# Exploring a minibinder for a bacterial oxidoreductase

The target is a bacterial NAD(P)H-dependent oxidoreductase.

Target sequence: MTVTQKENFDLVNSLNWRYATKKFDSSRKLDAAVYKQLEDALRLSASSFGLQPWKFVVVTDPKIKAQMPAFSWGQTQPEECSHLVVICRIAELTEQYIDKYVSHIAGARGVPVESLESYAGMMKGFLQRPGDKTHWMEKQCYIALGTLLTAAAALGVDACPMEGFDAEAYDRILGLPEKGCHSVVVCPLGYRAADDKYAQLAKVRFDADDVVIRV

Starting binder sequence: SLRAAFRREYQRARELLRQLIEAGDPEDQKELRRALMAAMHKARQRAVDLDGNPSNPLEPNDDSISGPPISNSEEAVEYARAFLERARKKLEQ

Computed backbone of the complex, before any changes:
């Protein structure tokens, strides 16, 4: 695939243009090519060690989407959107998962798995530290969310990142434990409705001098 | 009227909060929590309808990540008490 740099692309303009969309136009769907780029953006997200402790569950079935507002505090974006992205963590980080990832590196780079022993040892050392790794995996999922939001804005796709949902219900409805994962955050994707009044709000961010420390 | 619609959703959320506080059965608590969160969402929508725009939101997370992240009944009760106090003041304006 060849990446073409657009004329007049303005990252700041794109980030000002996006907001947490409160109403989608349910008659508009993402083109397959546009959606594929967003799917690739998720896959290409950075993660600690590159371990990618996530799964991305994408819902387009209208019968499934119609169930979701009842478990999203009555918010209708999960139903109205073109694609409902459910960003999940894997159920557990294990030595087997690390070994699988290391074998994948070896295959992709054309090197013996033995040449990666030090890197594998570093990840297994992290795994052996006290405490479960749930919060660490959730942090990785939010990196993927941030990547998705920026990529969507760059492509002129509206997105609504959501924490206001019943994760236990989402996991049950989507069969996520059987897929080895649990929902962390969700992101309806689509195009804003013409009458979404929240599109007109001024974006609120602290001044740069308040949150940016230049050393 | 738009004010009457807002009052109805406020009153429904108040009743659901009372029921959640009194509920002992964990499955009833889960259902009441979901219903309470939905009623507050509707009240928020009616407040926007009443104002004609979302410039004075009943909840401050309007333009970033749609929340709130509620994991249990204690969090729902705490959130609801604060929300309903703001809604009551708006009804009294």
């Amino acid at each position: 695939m060849t990446v073409t740099q657009k004329e007049n692309f303005d990252l700041v303009n794109s980030l000002n243009w996006r907001y947490a969309t409160k109403k989608f136009d349910s008659s508009r769907k993402l083109d397959a090519a546009v959606y594929k780029q967003l799917e690739d953006a998720l896959r290409l997200s950075a993660s600690s060690f590159g371990l990618q402790p996530w799964k991305f569950v994408v819902v387009t079935d209208p019968k499934i989407k119609a169930q979701m507002p009842a478990f999203s505090w009555g918010q209708t974006q999960p139903e109205e959107c073109s694609h409902l992205v459910v960003i999940c963590r894997i159920a557990e980080l294990t030595e087997q998962y690390i070994d699988k990832y290391v074998s994948h590196i070896a295959g992709a780079r054309g090197v013996p798995v033995e040449s990666l022993e030090s890197y594998a040892g570093m990840m297994k050392g992290f795994l052996q530290r006290p405490g479960d790794k749930t919060h660490w995996m959730e942090k990785q999922c939010y990196i993927a969310l941030g990547t998705l939001l920026t990529a969507a804005a760059a492509l002129g796709v509206d997105a609504c990142p959501m924490e206001g949902f019943d994760a236990e219900a989402y996991d049950r409805i989507l069969g996520l434990p059987e897929k080895g994962c649990h929902s962390v955050v969700v992101c309806p994707l689509g195009y804003r409705a013409a009458d979404d009044k929240y599109a007109q709000l001024a974006k609120v961010r602290f001044d740069a001098d308040d949150v940016v420390i230049r050393v | 009227s738009l004010r009457a619609a807002f009052r109805r959703e406020y009153q429904r959320a108040r009743e659901l909060l009372r029921q959640l506080i009194e509920a002992g059965d964990p499955e009833d608590q889960k259902e009441l929590r979901r219903a309470l969160m939905a009623a507050m969402h509707k009240a928020r929508q009616r407040a926007v309808d009443l104002d004609g725009n979302p410039s004075n939101p009943l909840e401050p997370n309007d333009d970033s990540i749609s929340g709130p992240p509620i994991s249990n009944s204690e969090e729902a009760v705490e959130y609801a008490r604060a929300f309903l106090e703001r809604a009551r003041k708006k009804l009294e304006q």

All structures and binding outcomes here are computed predictions, and none comes from an assay.

## 1. K30N/R34W/M37Y/H41Q

Problem: On the binder's helix 2, K30 forms a salt bridge with target E168, and R34 pairs with target D166 while touching F71. Binder M37 rests against target W73, and binder H41 against target G74 and Q75. What does K30N/R34W/M37Y/H41Q do?

Solution: Predicted binding is far weaker, and the binder cannot be placed reliably. Removing positive charges opposite an acidic patch may contribute, but no change is isolated. The starting design remains the parent sequence.

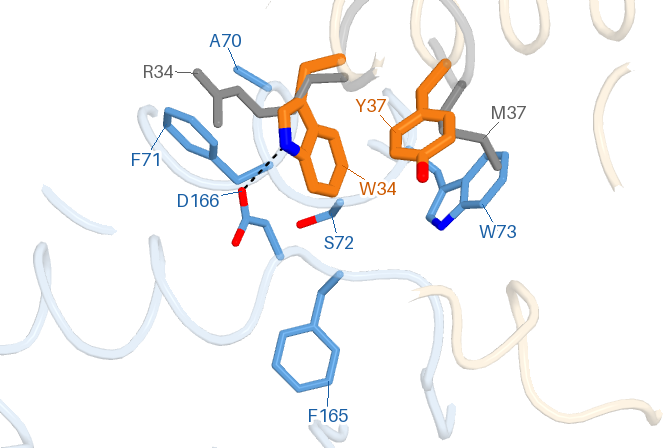
R34W/M37Y near target F71, W73 and D166, with old side chains gray, new ones orange and target residues blue. Dashes in these pictures mark polar contacts in a single prediction; a bond that most other predictions lack is treated as absent in the text.

## 2. F6M

Problem: Binder F6, in helix 1, makes no lasting target contact. Does F6M matter?

Solution: The candidate ranks worse. Methionine also stays off the target, so contacts do not explain this; the ring may support the binder's own fold.

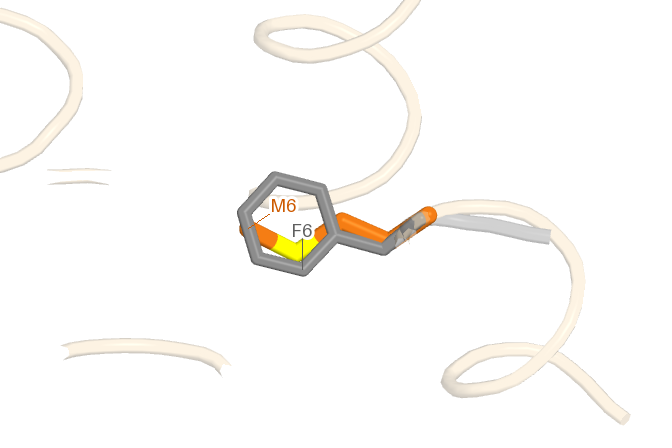
F6M, with no target residue near enough to draw.

## 3. S66Y

Problem: Binder loop residue S66 hydrogen-bonds to target K22, touches M162, and pairs backbone to backbone with P161, E163 and G164. How does S66Y fare?

Solution: It is expected to reduce affinity. Tyrosine keeps the backbone bonds and lies against target K22, Q75 and C160, but loses the K22 hydrogen bond and M162 contact. The site probably suits a smaller side chain.

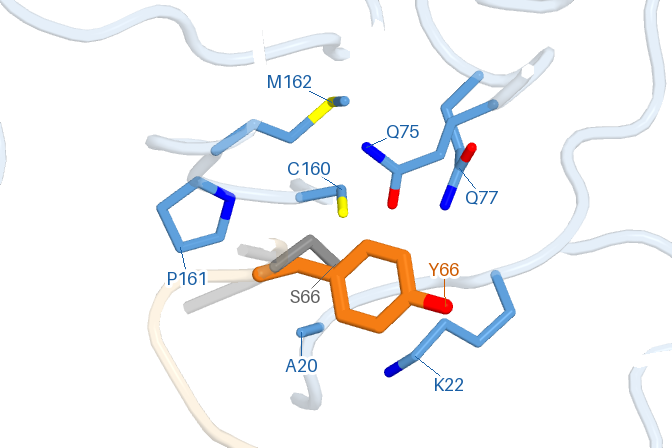
S66Y among target K22, Q75, C160 and M162.

## 4. P68N

Problem: The backbone of binder loop residue P68 hydrogen-bonds to target W73. What follows from P68N?

Solution: Predicted binding is weaker. The bond survives, leaving no clear explanation in the contacts.

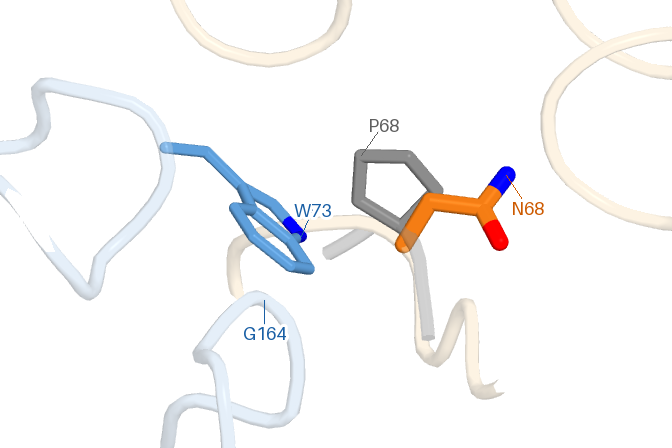
P68N beside target W73 and G164.

## 5. A38R/P54A/I65V/P69S

Problem: Binder A38, on helix 2, grazes target W73 and G74. In the binder's loop, P54 meets target K197, Y198 and L201, I65 covers target P161 through E163, and P69 touches target E163. How does A38R/P54A/I65V/P69S rank?

Solution: It ranks far worse. Arginine reaches target W73 and the A70 backbone, and valine keeps isoleucine's partners. However, alanine retains only target Y198, serine hardly reaches E163, and binder R34 approaches the positive target R172. Lost packing and repulsion plausibly outweigh the gains.

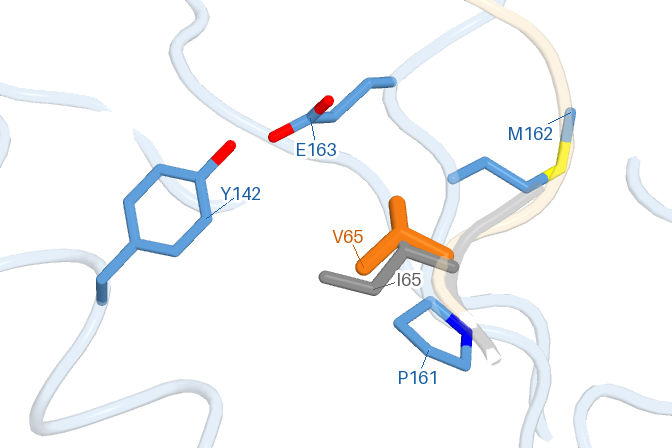
I65V near target P161, M162 and E163.

## 6. K30L/H41N/V48A/P54E

Problem: Binder V48, on helix 2, skims target K197 and Y198, which binder P54 also contacts. Binder K30 pairs with target E168, and binder H41 meets target G74 and Q75. What about K30L/H41N/V48A/P54E?

Solution: This is predicted to diminish binding sharply. Alanine settles against target Y198, but the E168 salt bridge disappears, asparagine makes only glancing contact, and glutamate finds no steady partner. The losses may add up.

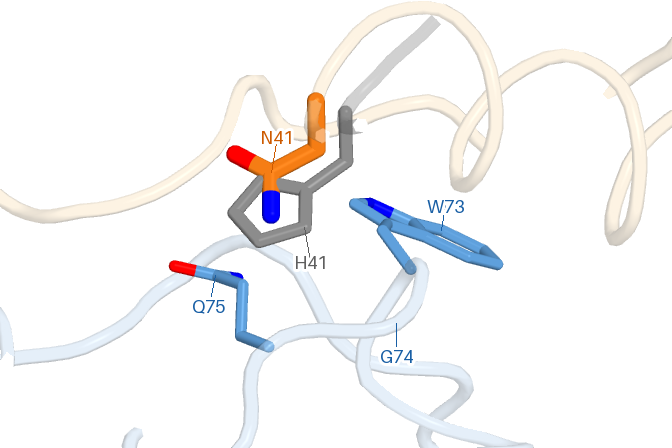
H41N beside target W73, G74 and Q75.

## 7. P68R

Problem: Binder P68 holds target W73 through the loop backbone. What does P68R do?

Solution: The ranking is essentially unchanged. The bond persists, while binder R34 gains contact with target W73 and binder D62 with target L201. Proline thus seems dispensable, though why arginine is tolerated better than asparagine is unclear. The parent sequence stays.

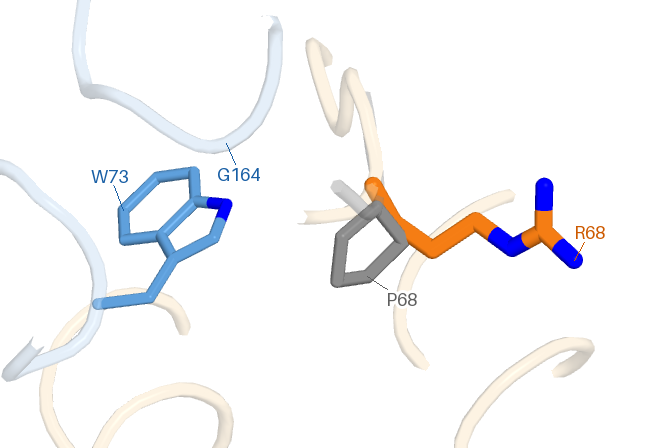
P68R beside target W73 and G164.

## 8. R44Q/E59S/D62K/I65L

Problem: Binder R44 (helix 2) and E59 (loop) lack steady target partners. Further along the loop, D62 touches target Y198 and bonds through its backbone to target K22, while binder I65 covers target P161 through E163. How does R44Q/E59S/D62K/I65L fare?

Solution: It is expected to enhance affinity and becomes the parent sequence. Lysine lies along target Y19, Y198, A199, L201 and K203, adding hydrogen bonds to the A20, A199 and L201 backbones. Leucine keeps target P161 and E163, while glutamine and serine only brush Y198. Binder G67 gains a backbone bond to target G164.

Lysine's long chain and amino tip plausibly suit this site of aromatic rings and backbone carbonyls, although credit belongs to the changes as a set.

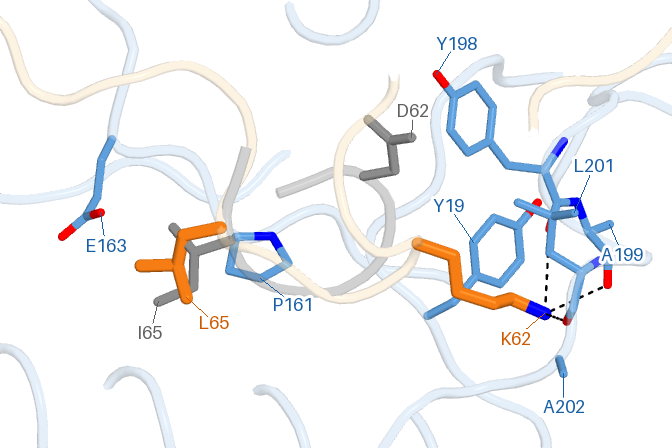
D62K/I65L with target Y19, P161, E163, Y198 and L201.

## 9. A38S

Problem: Binder A38, on helix 2, only grazes target W73 and G74. Does A38S make a difference?

Solution: Predicted binding is about the same, and the change is not kept. Serine sits just as loosely, suggesting its hydroxyl finds little to do.

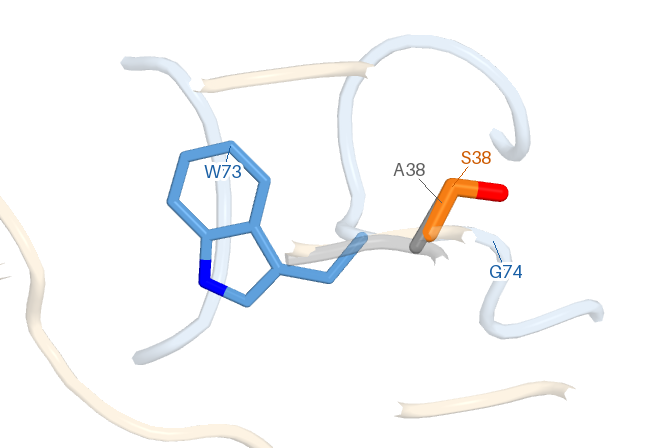
A38S near target W73 and G74.

## 10. K30R/R34E/H41F/S66T

Problem: In the parent sequence, K30 pairs with target E168, R34 touches target F71, and H41 meets target G74 and Q75. Binder S66 bonds to target Q75 and the backbone around E163. What does K30R/R34E/H41F/S66T bring?

Solution: The candidate ranks far worse. Threonine preserves serine's hydrogen bonds and phenylalanine finds target W73, but the E168 salt bridge is lost and glutamate sits near target D166. Charge mismatch is a likely contributor.

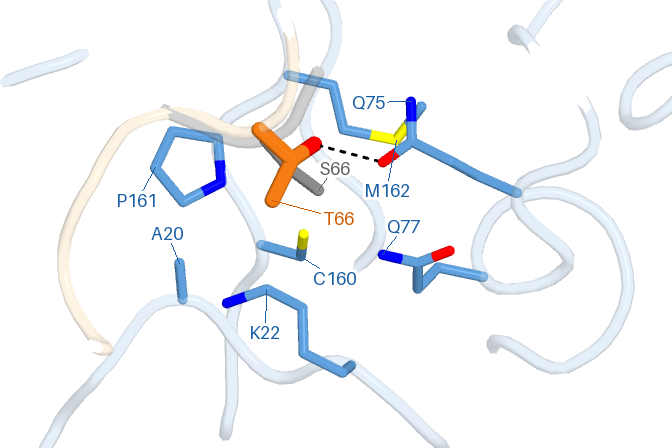
S66T among target K22, Q75, C160 and P161.

## 11. K30N/P54L/N61H/G67T

Problem: In the binder's loop, N61 and G67 bond to the backbones of target V204 and G164, respectively, and P54 meets target K197, Y198 and L201. Binder K30 pairs with target E168. What happens with K30N/P54L/N61H/G67T?

Solution: Predicted binding is much weaker. Leucine and histidine keep the old partners, but the salt bridge vanishes. Threonine trades the G164 bond for contact with target W73, and binder S66 loses backbone bonds to target P161 and E163. A branched residue replacing glycine may distort the loop.

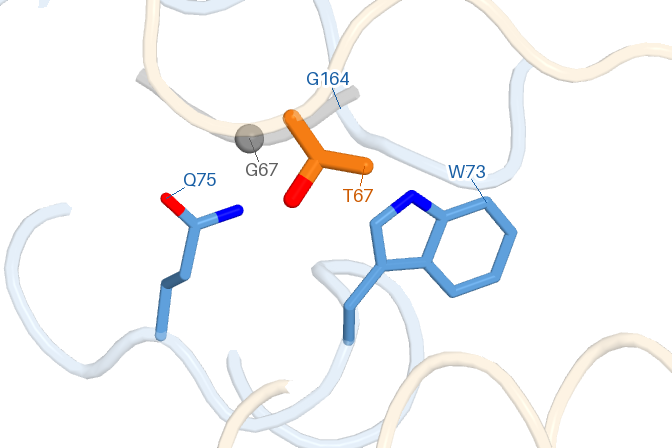
G67T near target W73, Q75 and G164.

## 12. S55L

Problem: Binder loop residue S55 lightly contacts target L201. What is the effect of S55L?

Solution: It is predicted to diminish binding. Leucine finds no lasting partner, and binder P60 leaves target Y198, although binder V48 and N61 gain packing. The loop may rearrange without burying the added hydrophobic surface.

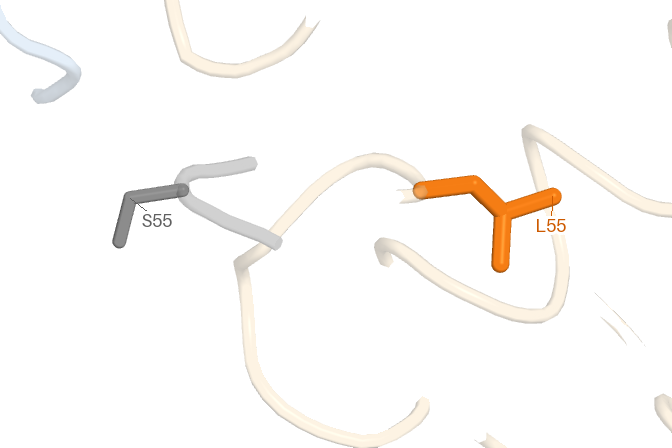
S55L, with the old binder overlaid on the new pose and no target residue close enough to show.

## 13. K30Q/V48G/D63N/P68L

Problem: Binder loop residue D63 forms salt bridges with target R18, K203 and R205. Elsewhere in the binder, K30 pairs with target E168, V48 skims target K197 and Y198, and P68 holds target W73. How does K30Q/V48G/D63N/P68L rank?

Solution: It ranks far worse, with no trustworthy bound arrangement. Neutral amides cannot replace salt bridges, and glycine may loosen helix 2, but these effects cannot be separated.

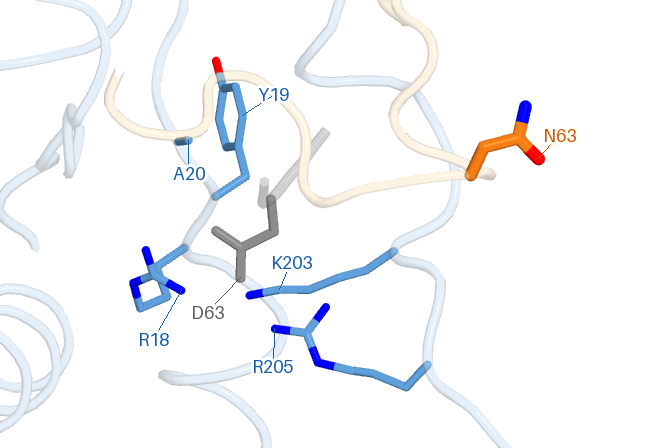
D63N overlaid on the parent's pose, near target R18, K203 and R205.

## 14. D63W

Problem: Besides its salt bridges, binder D63 touches target Y19 and bonds to the A20 backbone. What does D63W alone do?

Solution: It is expected to reduce affinity greatly. Tryptophan makes no stable target contact, and binder K62 loses its hold on target Y19 and A20. A compact acid in this basic pocket appears to anchor the neighboring loop too.

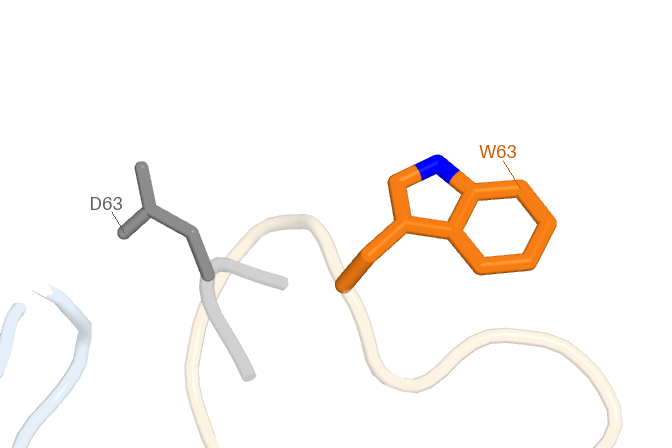
D63W, with the old binder overlaid on the new pose and no target residue within drawing range.

## 15. S59V

Problem: Binder loop residue S59 brushes target Y198. How does S59V compare?

Solution: It ranks about level, so serine stays. Valine reaches target L201 while binder P54 loses that contact, suggesting an even trade.

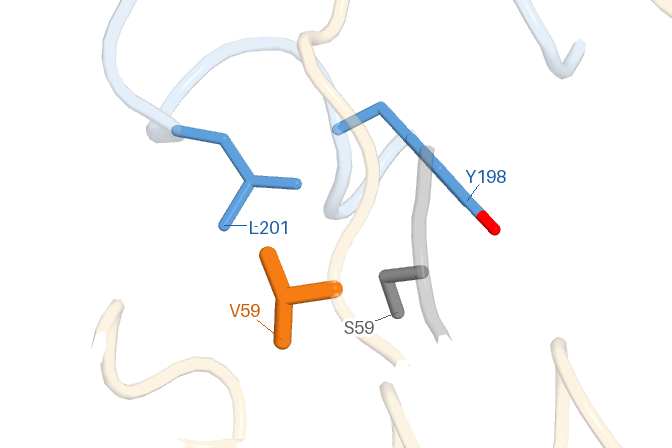
S59V beside target Y198 and L201.

## 16. D49G/P54F/K62R/I70M

Problem: Binder D49, on helix 2, forms a salt bridge with target K197. In the binder's loop, P54 and K62 both meet target Y198 and L201, and I70 grazes target W73. What comes of D49G/P54F/K62R/I70M?

Solution: Predicted binding is far weaker, and the binder shifts. Arginine still bonds to the target backbone and methionine reaches target D166, but glycine and phenylalanine have no steady partners. Losing the grip around target K197 may be the main cost.

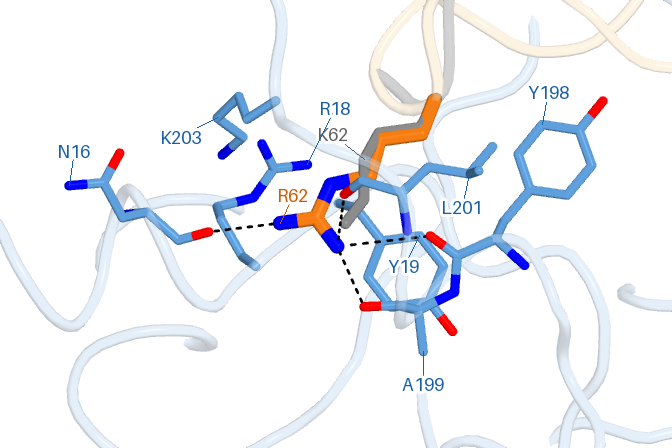
K62R among target N16, Y19, Y198 and L201.

## 17. M37I/N61M/D63R/I70F

Problem: Binder M37 and, faintly, I70 touch target W73. Binder N61 bonds to target V204, and binder D63 pairs with target R18, K203 and R205. What does M37I/N61M/D63R/I70F do?

Solution: The candidate ranks far worse, and its placement is uncertain. Arginine would probably be repelled by the basic pocket, though the other changes may also contribute.

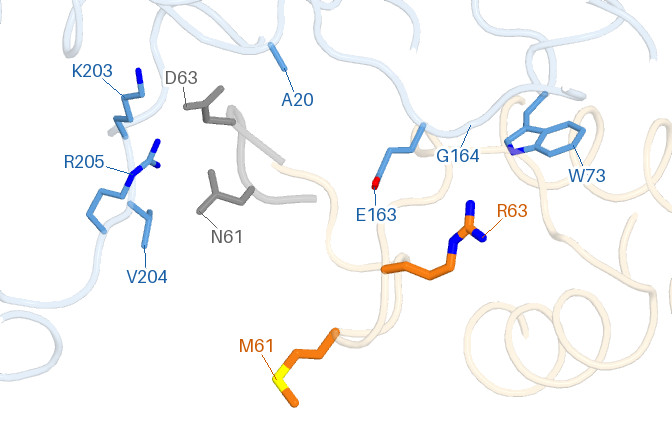
N61M/D63R overlaid on the parent's pose, near target K203, V204 and R205.

## 18. N61E

Problem: Binder loop residue N61 hydrogen-bonds to the backbone of target V204. How does N61E fare?

Solution: It is predicted to boost binding and is carried forward. Glutamate keeps the bond, rests against V204 and adds a salt bridge with target R205. Its negative charge likely complements the same basic region that holds binder D63.

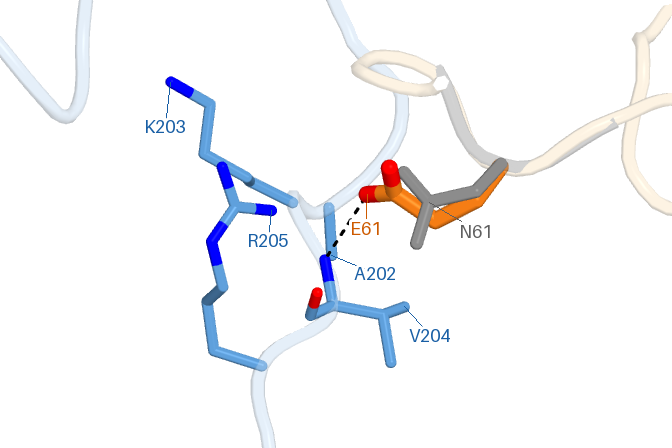
N61E beside target K203, V204 and R205.

## What the target wants

The best design carries R44Q/E59S/N61E/D62K/I65L and ranks far better than the start.

Final sequence: SLRAAFRREYQRARELLRQLIEAGDPEDQKELRRALMAAMHKAQQRAVDLDGNPSNPLSPEKDSLSGPPISNSEEAVEYARAFLERARKKLEQ

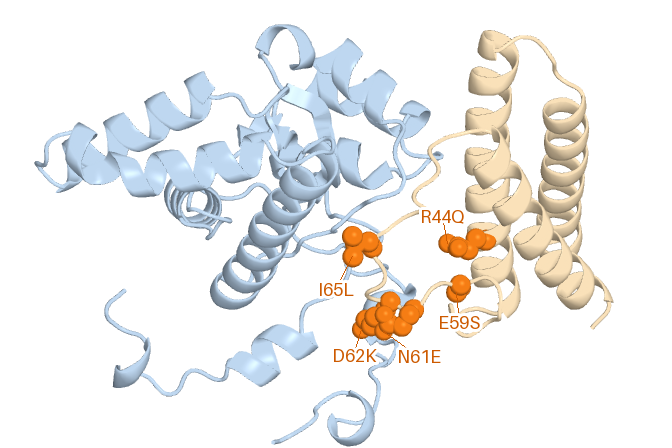
The final complex, with the target pale blue, the binder pale orange and side chains that differ from the start as orange spheres.

The predictions favor a binder loop with well-placed charges: a compact acid, D63, against target R18, K203 and R205, and another acid, E61, against R205. Between them, the long binder K62 reaches target Y19, Y198 and nearby backbone, although its benefit is seen only alongside other changes.

They also favor keeping binder S66 and G67 small for backbone pairing around target P161 to G164, with nonpolar packing from binder P54 and L65. On helix 2, the favored design retains positive K30 and R34 opposite target E168 and D166, and M37 and H41 against target W73 to Q75. Support for most of these positions comes from combined changes.

Binder positions 38, 59 and 68 tolerate some substitutions. The predictions disfavor replacing the acid at 63, adding bulk at 66, stripping positive charge from the helix 2 contacts, and assuming that peripheral binder residues such as F6 and S55 are free to change.